Antibody variants against the RecR Toprim domain

An arginine projects from a helix in the site this antibody Fv faces, with a tyrosine and a glutamine close by. The target is the Toprim domain of recombination protein RecR from Geobacter metallireducens. All structures and outcomes here are computed predictions, and measured binding could differ.

Target: TSLCVVEEPQDLLAVERTRAFRGRYHVLQGALSPLNGVTPDRLRIAELMRRLEEGTVREVVIATNFSVEGETTALYLARQIKPLGIRVTRLAHGIP

Starting design: VH: QVQLVQSGAEVKKPGASVKVSCKGSGYDFSLYGYHWVRQAPGQRLEWIGEIDAALNIKRYNQKFKGRVTLTVDISASTAYMELSSLRSEDTAVYYCARSFLSEEYLDIWGQGTLVTVSS VL: DVVMTQSPLSLPVTPGEPASISCRSSQSLYQEWWGELLNWYLQKPGQSPQLLIYGGSNRYSGVPDRFSGSGSGTDFTLKISRVEAEDVGVYYCMQTDEYPMTFGQGTKVEIK

Computed backbone of the complex, before any changes:
Amino acid sequence: TSLCVVEEPQDLLAVERTRAFRGRYHVLQGALSPLNGVTPDRLRIAELMRRLEEGTVREVVIATNFSVEGETTALYLARQIKPLGIRVTRLAHGIP
Amino acid sequence: QVQLVQSGAEVKKPGASVKVSCKGSGYDFSLYGYHWVRQAPGQRLEWIGEIDAALNIKRYNQKFKGRVTLTVDISASTAYMELSSLRSEDTAVYYCARSFLSEEYLDIWGQGTLVTVSS
Amino acid sequence: DVVMTQSPLSLPVTPGEPASISCRSSQSLYQEWWGELLNWYLQKPGQSPQLLIYGGSNRYSGVPDRFSGSGSGTDFTLKISRVEAEDVGVYYCMQTDEYPMTFGQGTKVEIK
Repeated sequence: TSLCVVEEPQDLLAVERTRAFRGRYHVLQGALSPLNGVTPDRLRIAELMRRLEEGTVREVVIATNFSVEGETTALYLARQIKPLGIRVTRLAHGIP
Repeated sequence: QVQLVQSGAEVKKPGASVKVSCKGSGYDFSLYGYHWVRQAPGQRLEWIGEIDAALNIKRYNQKFKGRVTLTVDISASTAYMELSSLRSEDTAVYYCARSFLSEEYLDIWGQGTLVTVSS
Repeated sequence: DVVMTQSPLSLPVTPGEPASISCRSSQSLYQEWWGELLNWYLQKPGQSPQLLIYGGSNRYSGVPDRFSGSGSGTDFTLKISRVEAEDVGVYYCMQTDEYPMTFGQGTKVEIK
């Protein structure tokens, strides 16, 4: 019912070590970086949206890094998820 | 030069369809969402919908859902709006505009396309 | 739909004098992630709209500093410190907090 979104597989492990989150994970395999040509289609965002449209997720926790790229990614995801009626929250810097 | 150039004016009869094109140049087309906004004579601006070029994600004003279709052709750097079952009250200037990724302010607008629906 | 209400609807001004336009929304436009989801546009006669202010108070690139936006929640204001002839046109506020995105009625600023 809760889904945590991270940039890379190692971020998943970092969040797991904190024990602050129980649920499933979605790994984007990067973060948005427009100046470097990393657009939404280069990340696993379409897959995320399909998972959310299945209707089983009530909460998305966005745990991208607190970098320019991570914040850009969080804002983009929150905007795309907002119309689905799913609660979106921001995890403070992937609790290491 | 960053710009959006729209197709020319159209005159249609009630019941017909119209497809307006919006070609972007001078920037990476896939970094943007494309919004369509219309303005009937003497009326306020009215948002029709948007399409995210990179993921093909579409959002429609429910007022037009069922009659409007938004598409993009990334290889042609062009967004399209098709409006079907036209009525006289659809007479308006139709604008396309872009919005960067995670933002929803419309920084560049096309020149507008007048669509006239008359019997 | 979120209703956006502008006042005044017509604003005759003398060049060099200030102008102030009010925009009120039927619900708060503040979002934790994005701040104030309110933008201002100017549509000059015969032209398409152009962005002036985004996020309630941020001037878009190239917009003269005589334009400023303020406000929060449900009440927003666009100010022109000294109106110039090129500022004539219809000013619109737009909310992007909820779908469908909606505009105010417009405020026509003209030289008098």

Numbering is sequential along each chain. Antibody residues are marked heavy or light, and unmarked residues belong to the target. Each step is compared with the parent, the best design so far.

Q: Heavy G33, in CDR-H1, has no steady contact with the target. Does predicted binding survive heavy G33F intact?

A: Yes, and it improves greatly, making this variant the parent. The ring lies against Y76, R79 and Q80, while heavy H35, heavy S99 and the heavy F100 backbone gain hydrogen bonds to R79. Filling a gap probably helps organize these polar groups around the arginine, outweighing contacts lost elsewhere.

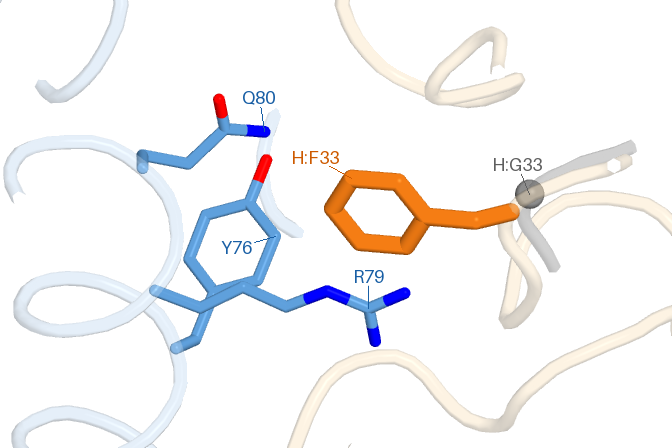
Heavy G33F beside Y76, R79 and Q80, with the old side chain gray, the new one orange and target residues blue. Here and below, any dashes link polar atoms that lie close in one sampled model; a bond that most other predictions lack is treated as absent in the text.

Q: Heavy L101, in CDR-H3, touches P40 and Y76, and heavy F33 covers Y76, R79 and Q80. How do heavy F33V and heavy L101F affect the computed favorability of binding?

A: It falls sharply. Heavy F101 reaches L32, P34, T72 and Y76, but heavy V33 makes no steady contact, and hydrogen bonds to R79 and Q80 disappear. Valine may reopen the gap, though either mutation could contribute.

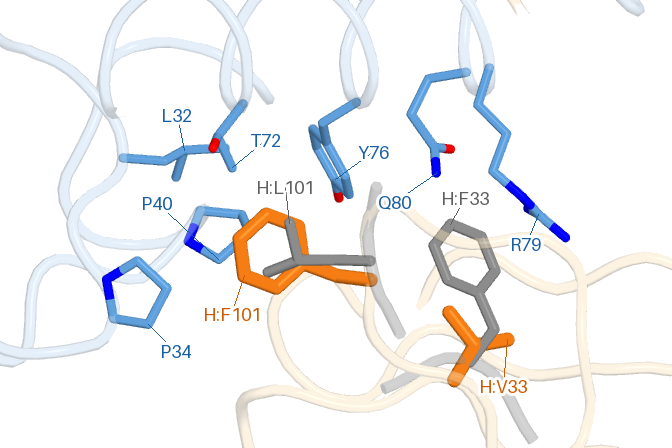
Heavy F33V and heavy L101F near P34, Y76, R79 and Q80.

Q: Heavy D52, in CDR-H2, rests against Y76 and hydrogen-bonds to it and to Q80. Would ordering heavy D52L be cause for regret?

A: Probably, since predicted binding is far worse. The variant cannot be placed reliably on the target. Leucine's side chain cannot hydrogen-bond, so it likely leaves the tyrosine hydroxyl and glutamine amide without a partner.

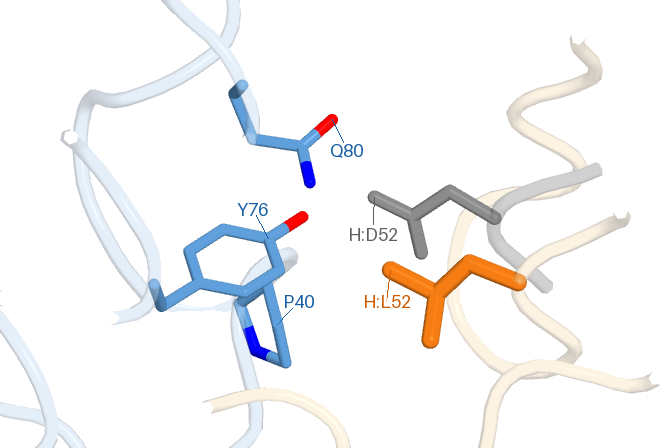
Heavy D52L with P40, Y76 and Q80.

Q: Heavy S30, in CDR-H1, only grazes T39. What is the verdict on heavy S30G?

A: Neutral in the prediction, so the parent stays. Glycine gives up the faint contact, suggesting that the serine contributes little.

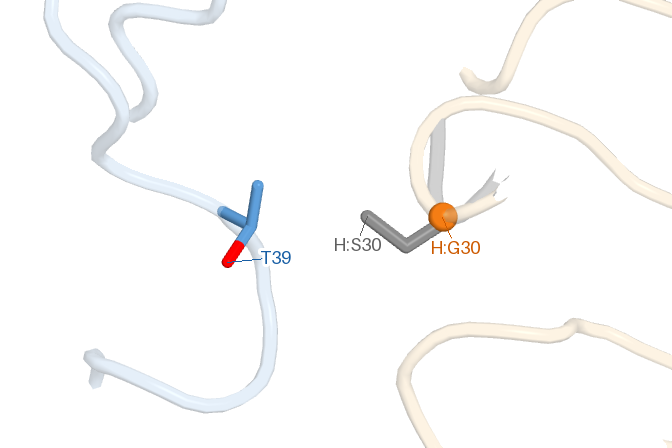
Heavy S30G beside T39.

Q: The backbone of heavy E103, in CDR-H3, hydrogen-bonds to R79, and light D97, in CDR-L3, brushes K82. Is there any binding penalty from heavy E103F with light D97S?

A: Yes, a large predicted penalty, and the binding arrangement becomes uncertain. Removing two negative charges near R79 and K82 may weaken attraction, or the phenylalanine may disturb the loop. The two effects cannot be separated.

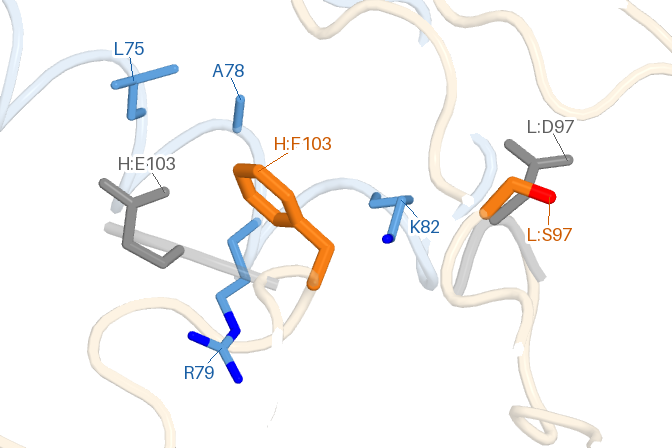
Heavy E103F and light D97S, laid onto the parent's pose near R79 and K82.

Q: Heavy L55, in CDR-H2, nestles among P40, D41, I45 and Y76. Should heavy L55Y be considered a gain-of-binding variant?

A: No, it is predicted to lose much of its binding, and no dependable structure of the complex emerges. A recess that suits leucine may be unable to accept a longer, rigid ring with a polar tip.

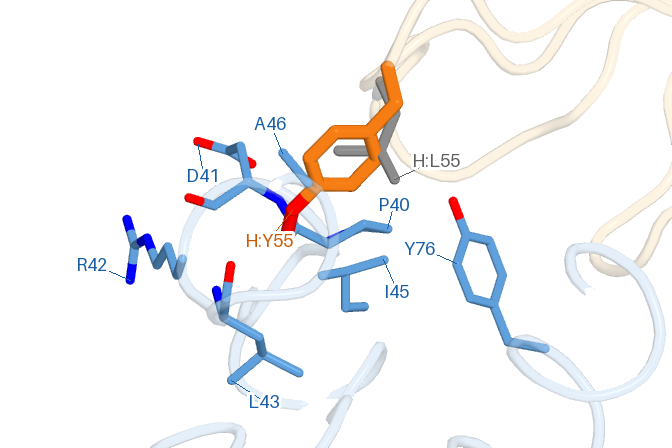
Heavy L55Y among P40, D41, I45 and Y76.

Q: Heavy S102, in CDR-H3, sits against L75. Does modelled binding survive heavy S102L intact?

A: No, it weakens. Leucine contacts T72 and Y76, but R79 loses its hydrogen bond with heavy H35 and its salt bridge with heavy E50. The added bulk seems to buy nonpolar contact at the expense of the arginine's network.

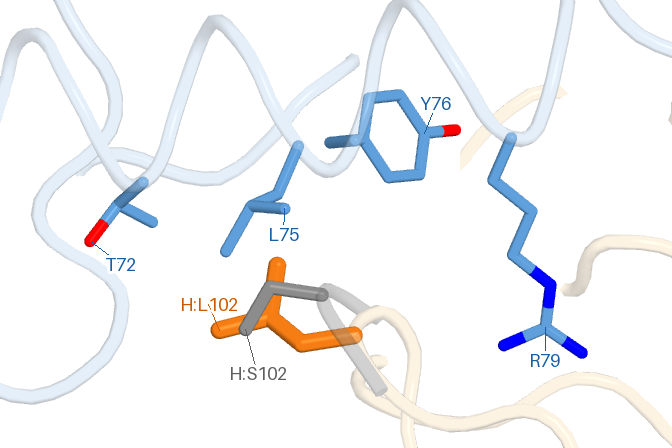
Heavy S102L with T72, L75, Y76 and R79.

Q: Light W34, in CDR-L1, lies against R79 and shares L75 with heavy S102. How do heavy S102G and light W34L affect the expected favorability of binding?

A: It goes down. Heavy G102 only skims R79, light L34 only skims L75 and A78, and light W33 loses a hydrogen bond to the V88 backbone. Shrinking both side chains may leave this stretch of helix too loosely covered.

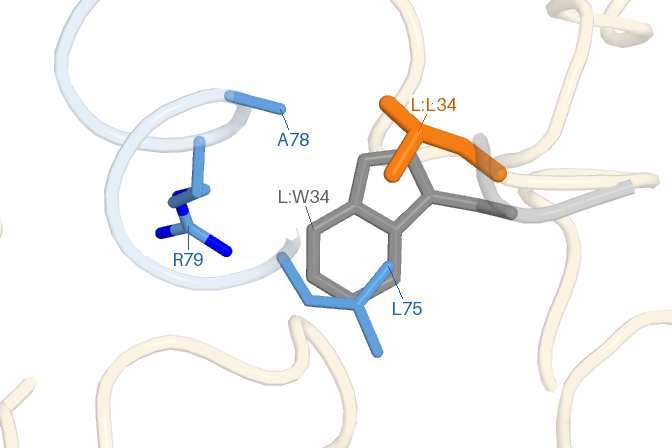
Light W34L beside L75, A78 and R79.

Q: The heavy F33 ring spans Y76, R79 and Q80. Would heavy F33S be a regrettable order?

A: Probably, as computed binding gets worse. Serine makes its own hydrogen bond to R79, but those from heavy H35, heavy S99 and the heavy F100 backbone vanish. A small polar group apparently cannot replace the ring's support.

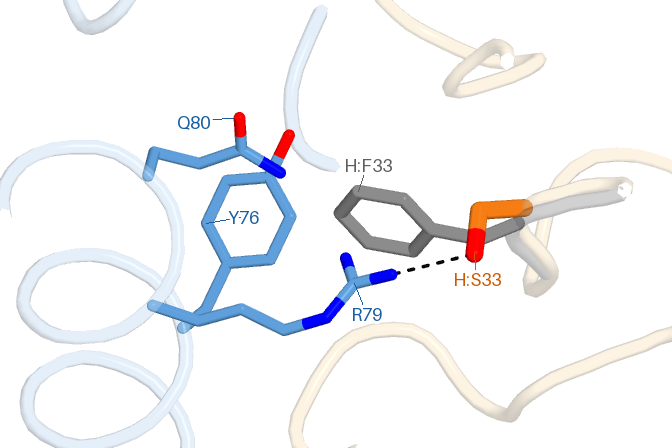
Heavy F33S with Y76, R79 and Q80.

Q: In CDR-H3, heavy L101 contacts P40 and Y76, while heavy E104 forms salt bridges with R79 and K82. What is the verdict on heavy L101V with heavy E104G?

A: Strongly detrimental to predicted binding, with no trustworthy placement on the target. Valine has less reach, and glycine removes a charge while loosening the loop. Either could account for the loss.

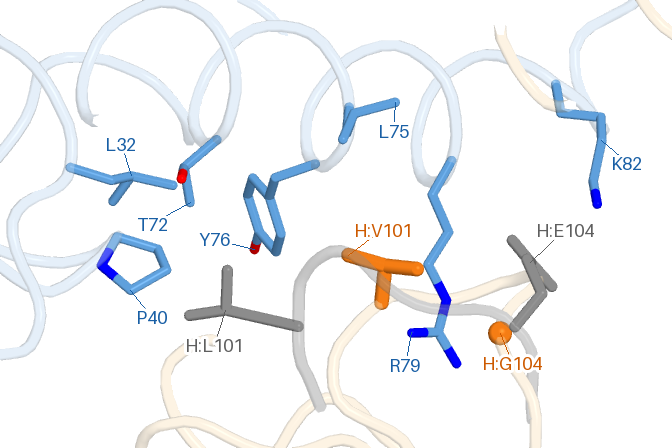
Heavy L101V and heavy E104G, laid onto the parent's pose near P40, Y76, R79 and K82.

Q: Heavy F33 and heavy L101 both present nonpolar surfaces to Y76. Is there any binding penalty from heavy F33R with heavy L101H?

A: Yes, a severe one is expected, and the new contacts cannot be read with confidence. Arginine may repel R79, and histidine may be too polar for the patch at P40 and Y76, but neither is tested alone.

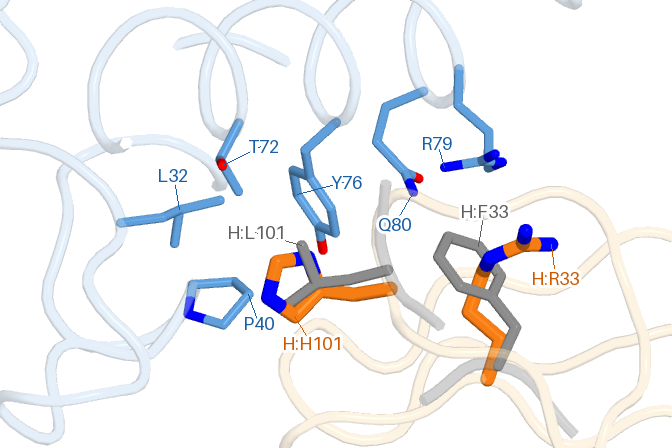
Heavy F33R and heavy L101H near P40, Y76, R79 and Q80.

Q: Heavy S30 just reaches T39, and light W34 leans on L75 and R79. Does heavy S30I with light W34L count as a gain-of-binding variant?

A: Yes, it gains predicted binding and becomes the parent. Heavy I30 settles against T39, while light L34 keeps only a faint contact with L75. The salt bridge from heavy E104 to R79 is lost, as are some light W33 contacts. Better packing at T39 may help, but the contacts do not fully explain the gain, and neither mutation is isolated.

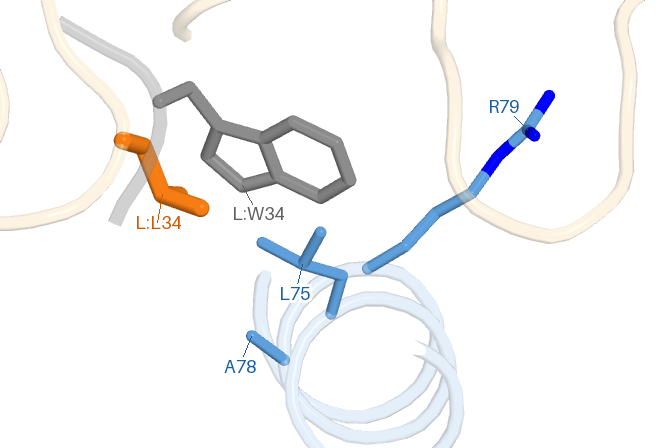
Light W34L with L75, A78 and R79.

Q: In this parent, heavy F33 still meets Y76, R79 and Q80. Does predicted binding survive heavy F33L intact?

A: No, it weakens. Leucine merely brushes Q80, and heavy H35 and heavy S99 lose their hydrogen bonds to R79, although heavy E104 regains its salt bridge. The position seems to need a broad, flat ring as well as nonpolar character.

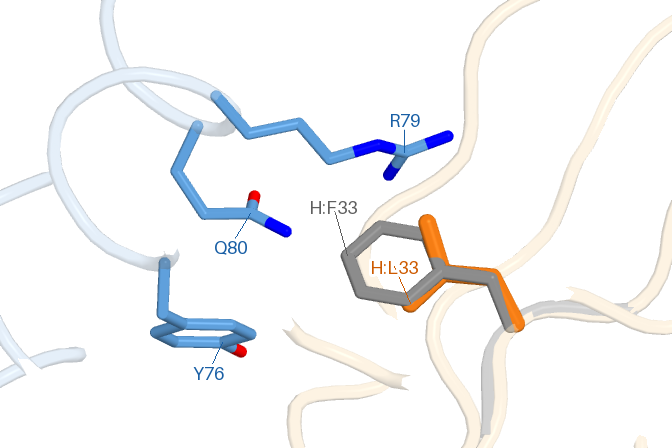
Heavy F33L beside Y76, R79 and Q80.

Q: Heavy L31, in CDR-H1, touches P34, and light W33, in CDR-L1, spreads over I62, A74, L75, A78 and R90. How do heavy L31F and light W33V affect the computed favorability of binding?

A: It goes up, and both mutations pass into the parent. Heavy F31 covers the target loop at P34, G37, V38 and T39, while light V33 fits against A78, V88 and T89. Light Q31 now reaches K82, and salt bridges form from light E32 to R87 and from heavy E104 to R79. The smaller valine may let its loop settle more favorably.

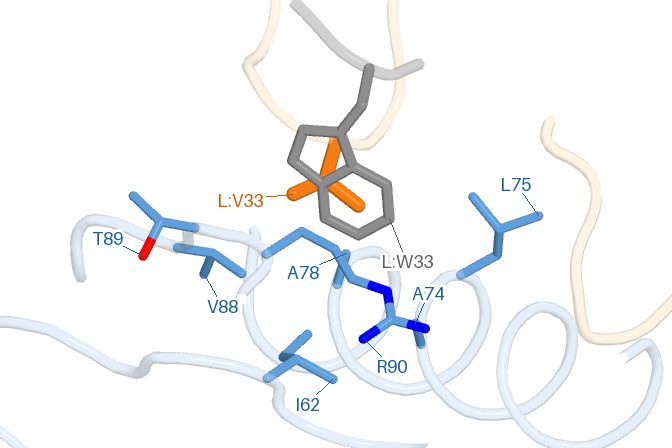
Light W33V near A74, L75, A78, V88, T89 and R90.

Q: Heavy F31 lies along P34, G37, V38 and T39. Would ordering the reversal, heavy F31L, bring regret?

A: Not really, since predicted binding is about the same. The parent keeps phenylalanine. Leucine touches only P34, and heavy I30 leaves T39, so those extra contacts appear to add little. This points to light W33V as the main source of the previous gain.

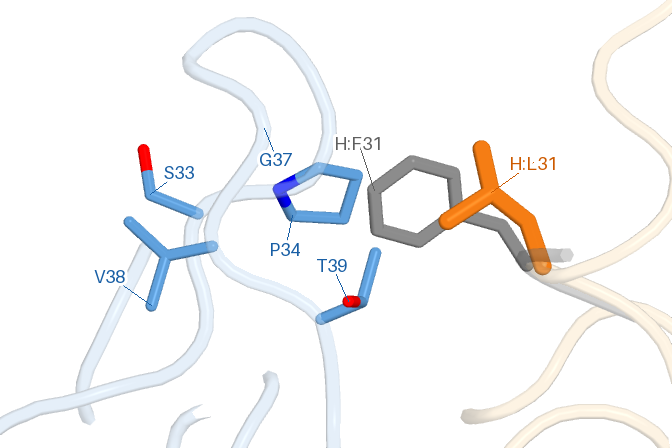
Heavy F31L with P34, G37, V38 and T39.

Q: Heavy L101 rests on P40 and Y76, and its backbone hydrogen-bonds to R79. What is the verdict on heavy L101M?

A: Neutral for modelled binding, so leucine stays. Methionine preserves these contacts and adds L32 and P34. A flexible nonpolar chain seems to do the same job, with no clear reward for its reach.

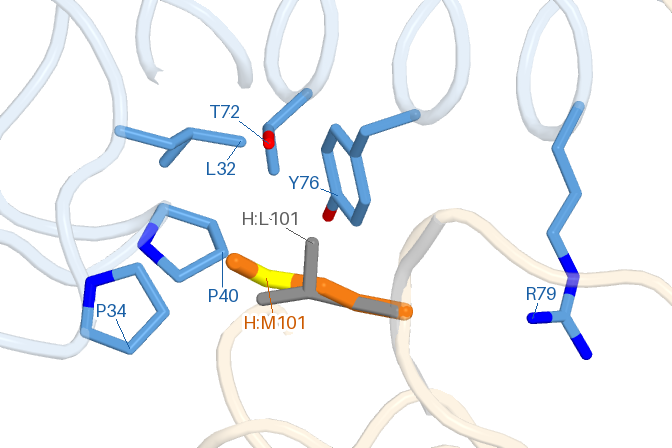
Heavy L101M among L32, P34, P40, Y76 and R79.

Q: In CDR-H2, heavy D52 hydrogen-bonds to Y76 and Q80, and heavy I57 grazes M49 and Q80. Is there any binding penalty from heavy D52E with heavy I57Y?

A: None is predicted, and no bonus either, so the parent is unchanged. Glutamate keeps both hydrogen bonds and tyrosine lies against M49, while heavy L55 loses touch with Y76. Retaining the carboxylate probably explains why glutamate is tolerated where leucine is not.

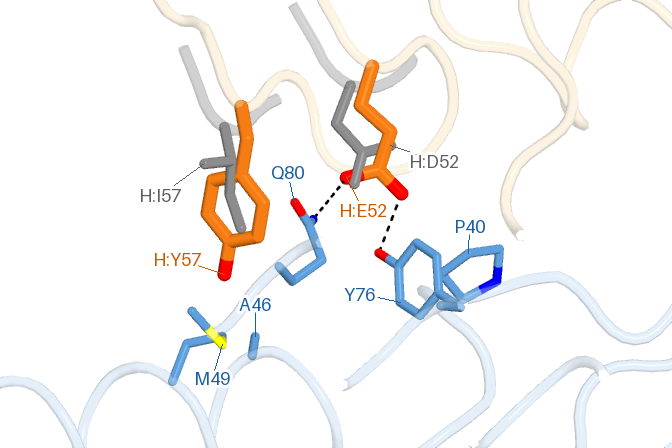
Heavy D52E and heavy I57Y near M49, Y76 and Q80.

Q: Heavy I57 makes glancing contact with M49 and Q80, and light L34 now sits against L75 and A78. Should heavy I57V with light L34I be considered a gain-of-binding variant?

A: No, predicted binding drops steeply. Heavy V57 has no steady contact, and light I34 shifts to A78 and R79. Heavy F33 loses Q80, heavy H35 its hydrogen bond to R79, and heavy D52 its packing against Y76. These conservative mutations may unsettle the center of the interface, though their separate shares are unknown.

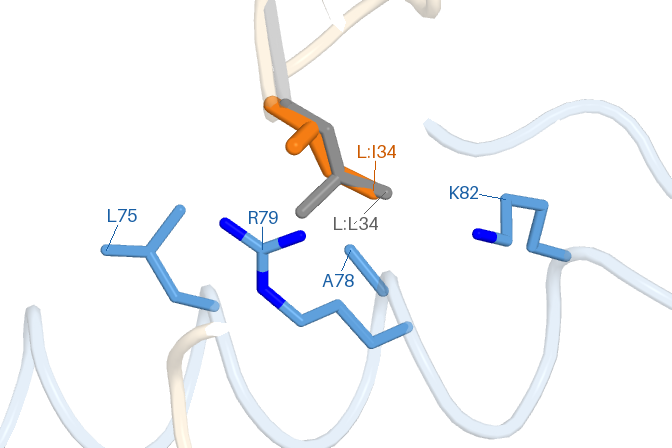
Light L34I with L75, A78, R79 and K82.

The best design overall carries heavy S30I, heavy L31F, heavy G33F, light W33V and light W34L, and is predicted to bind far better than the start.

Final design: VH: QVQLVQSGAEVKKPGASVKVSCKGSGYDFIFYFYHWVRQAPGQRLEWIGEIDAALNIKRYNQKFKGRVTLTVDISASTAYMELSSLRSEDTAVYYCARSFLSEEYLDIWGQGTLVTVSS VL: DVVMTQSPLSLPVTPGEPASISCRSSQSLYQEVLGELLNWYLQKPGQSPQLLIYGGSNRYSGVPDRFSGSGSGTDFTLKISRVEAEDVGVYYCMQTDEYPMTFGQGTKVEIK

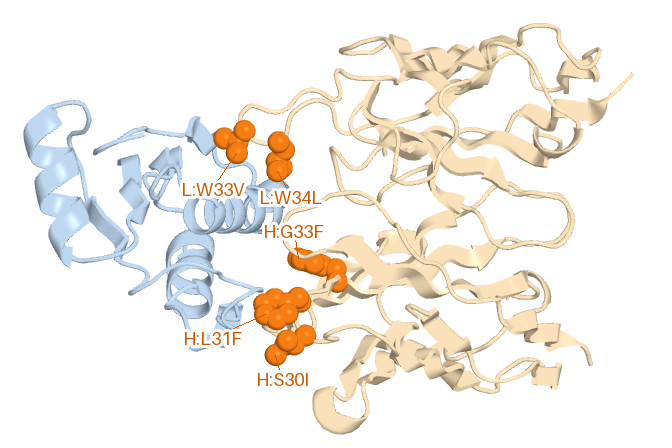
The final complex, with the target pale blue, the antibody pale orange and side chains that differ from the start as orange spheres.

The predictions favor a binder that surrounds Y76, R79 and Q80. Phenylalanine at heavy 33 does better there than glycine, serine or leucine. Around it, R79 takes hydrogen bonds from heavy H35, heavy S99 and the CDR-H3 backbone, and salt bridges from heavy E50 and heavy E104. A carboxylate at heavy 52 suits Y76 and Q80. The nonpolar patch around P40 favors leucine at heavy 55 and accepts leucine or methionine at heavy 101. On the other flank, compact nonpolar side chains, valine at light 33 and leucine at light 34, suit the surface around L75, A78 and V88. Heavy 30 and heavy 31 are more forgiving.

The predictions disfavor tyrosine at heavy 55, leucine at heavy 102, and variants that strip acidic groups from around R79, Q80 and K82. A new contact is unlikely to pay if it costs the arginine its network of hydrogen bonds.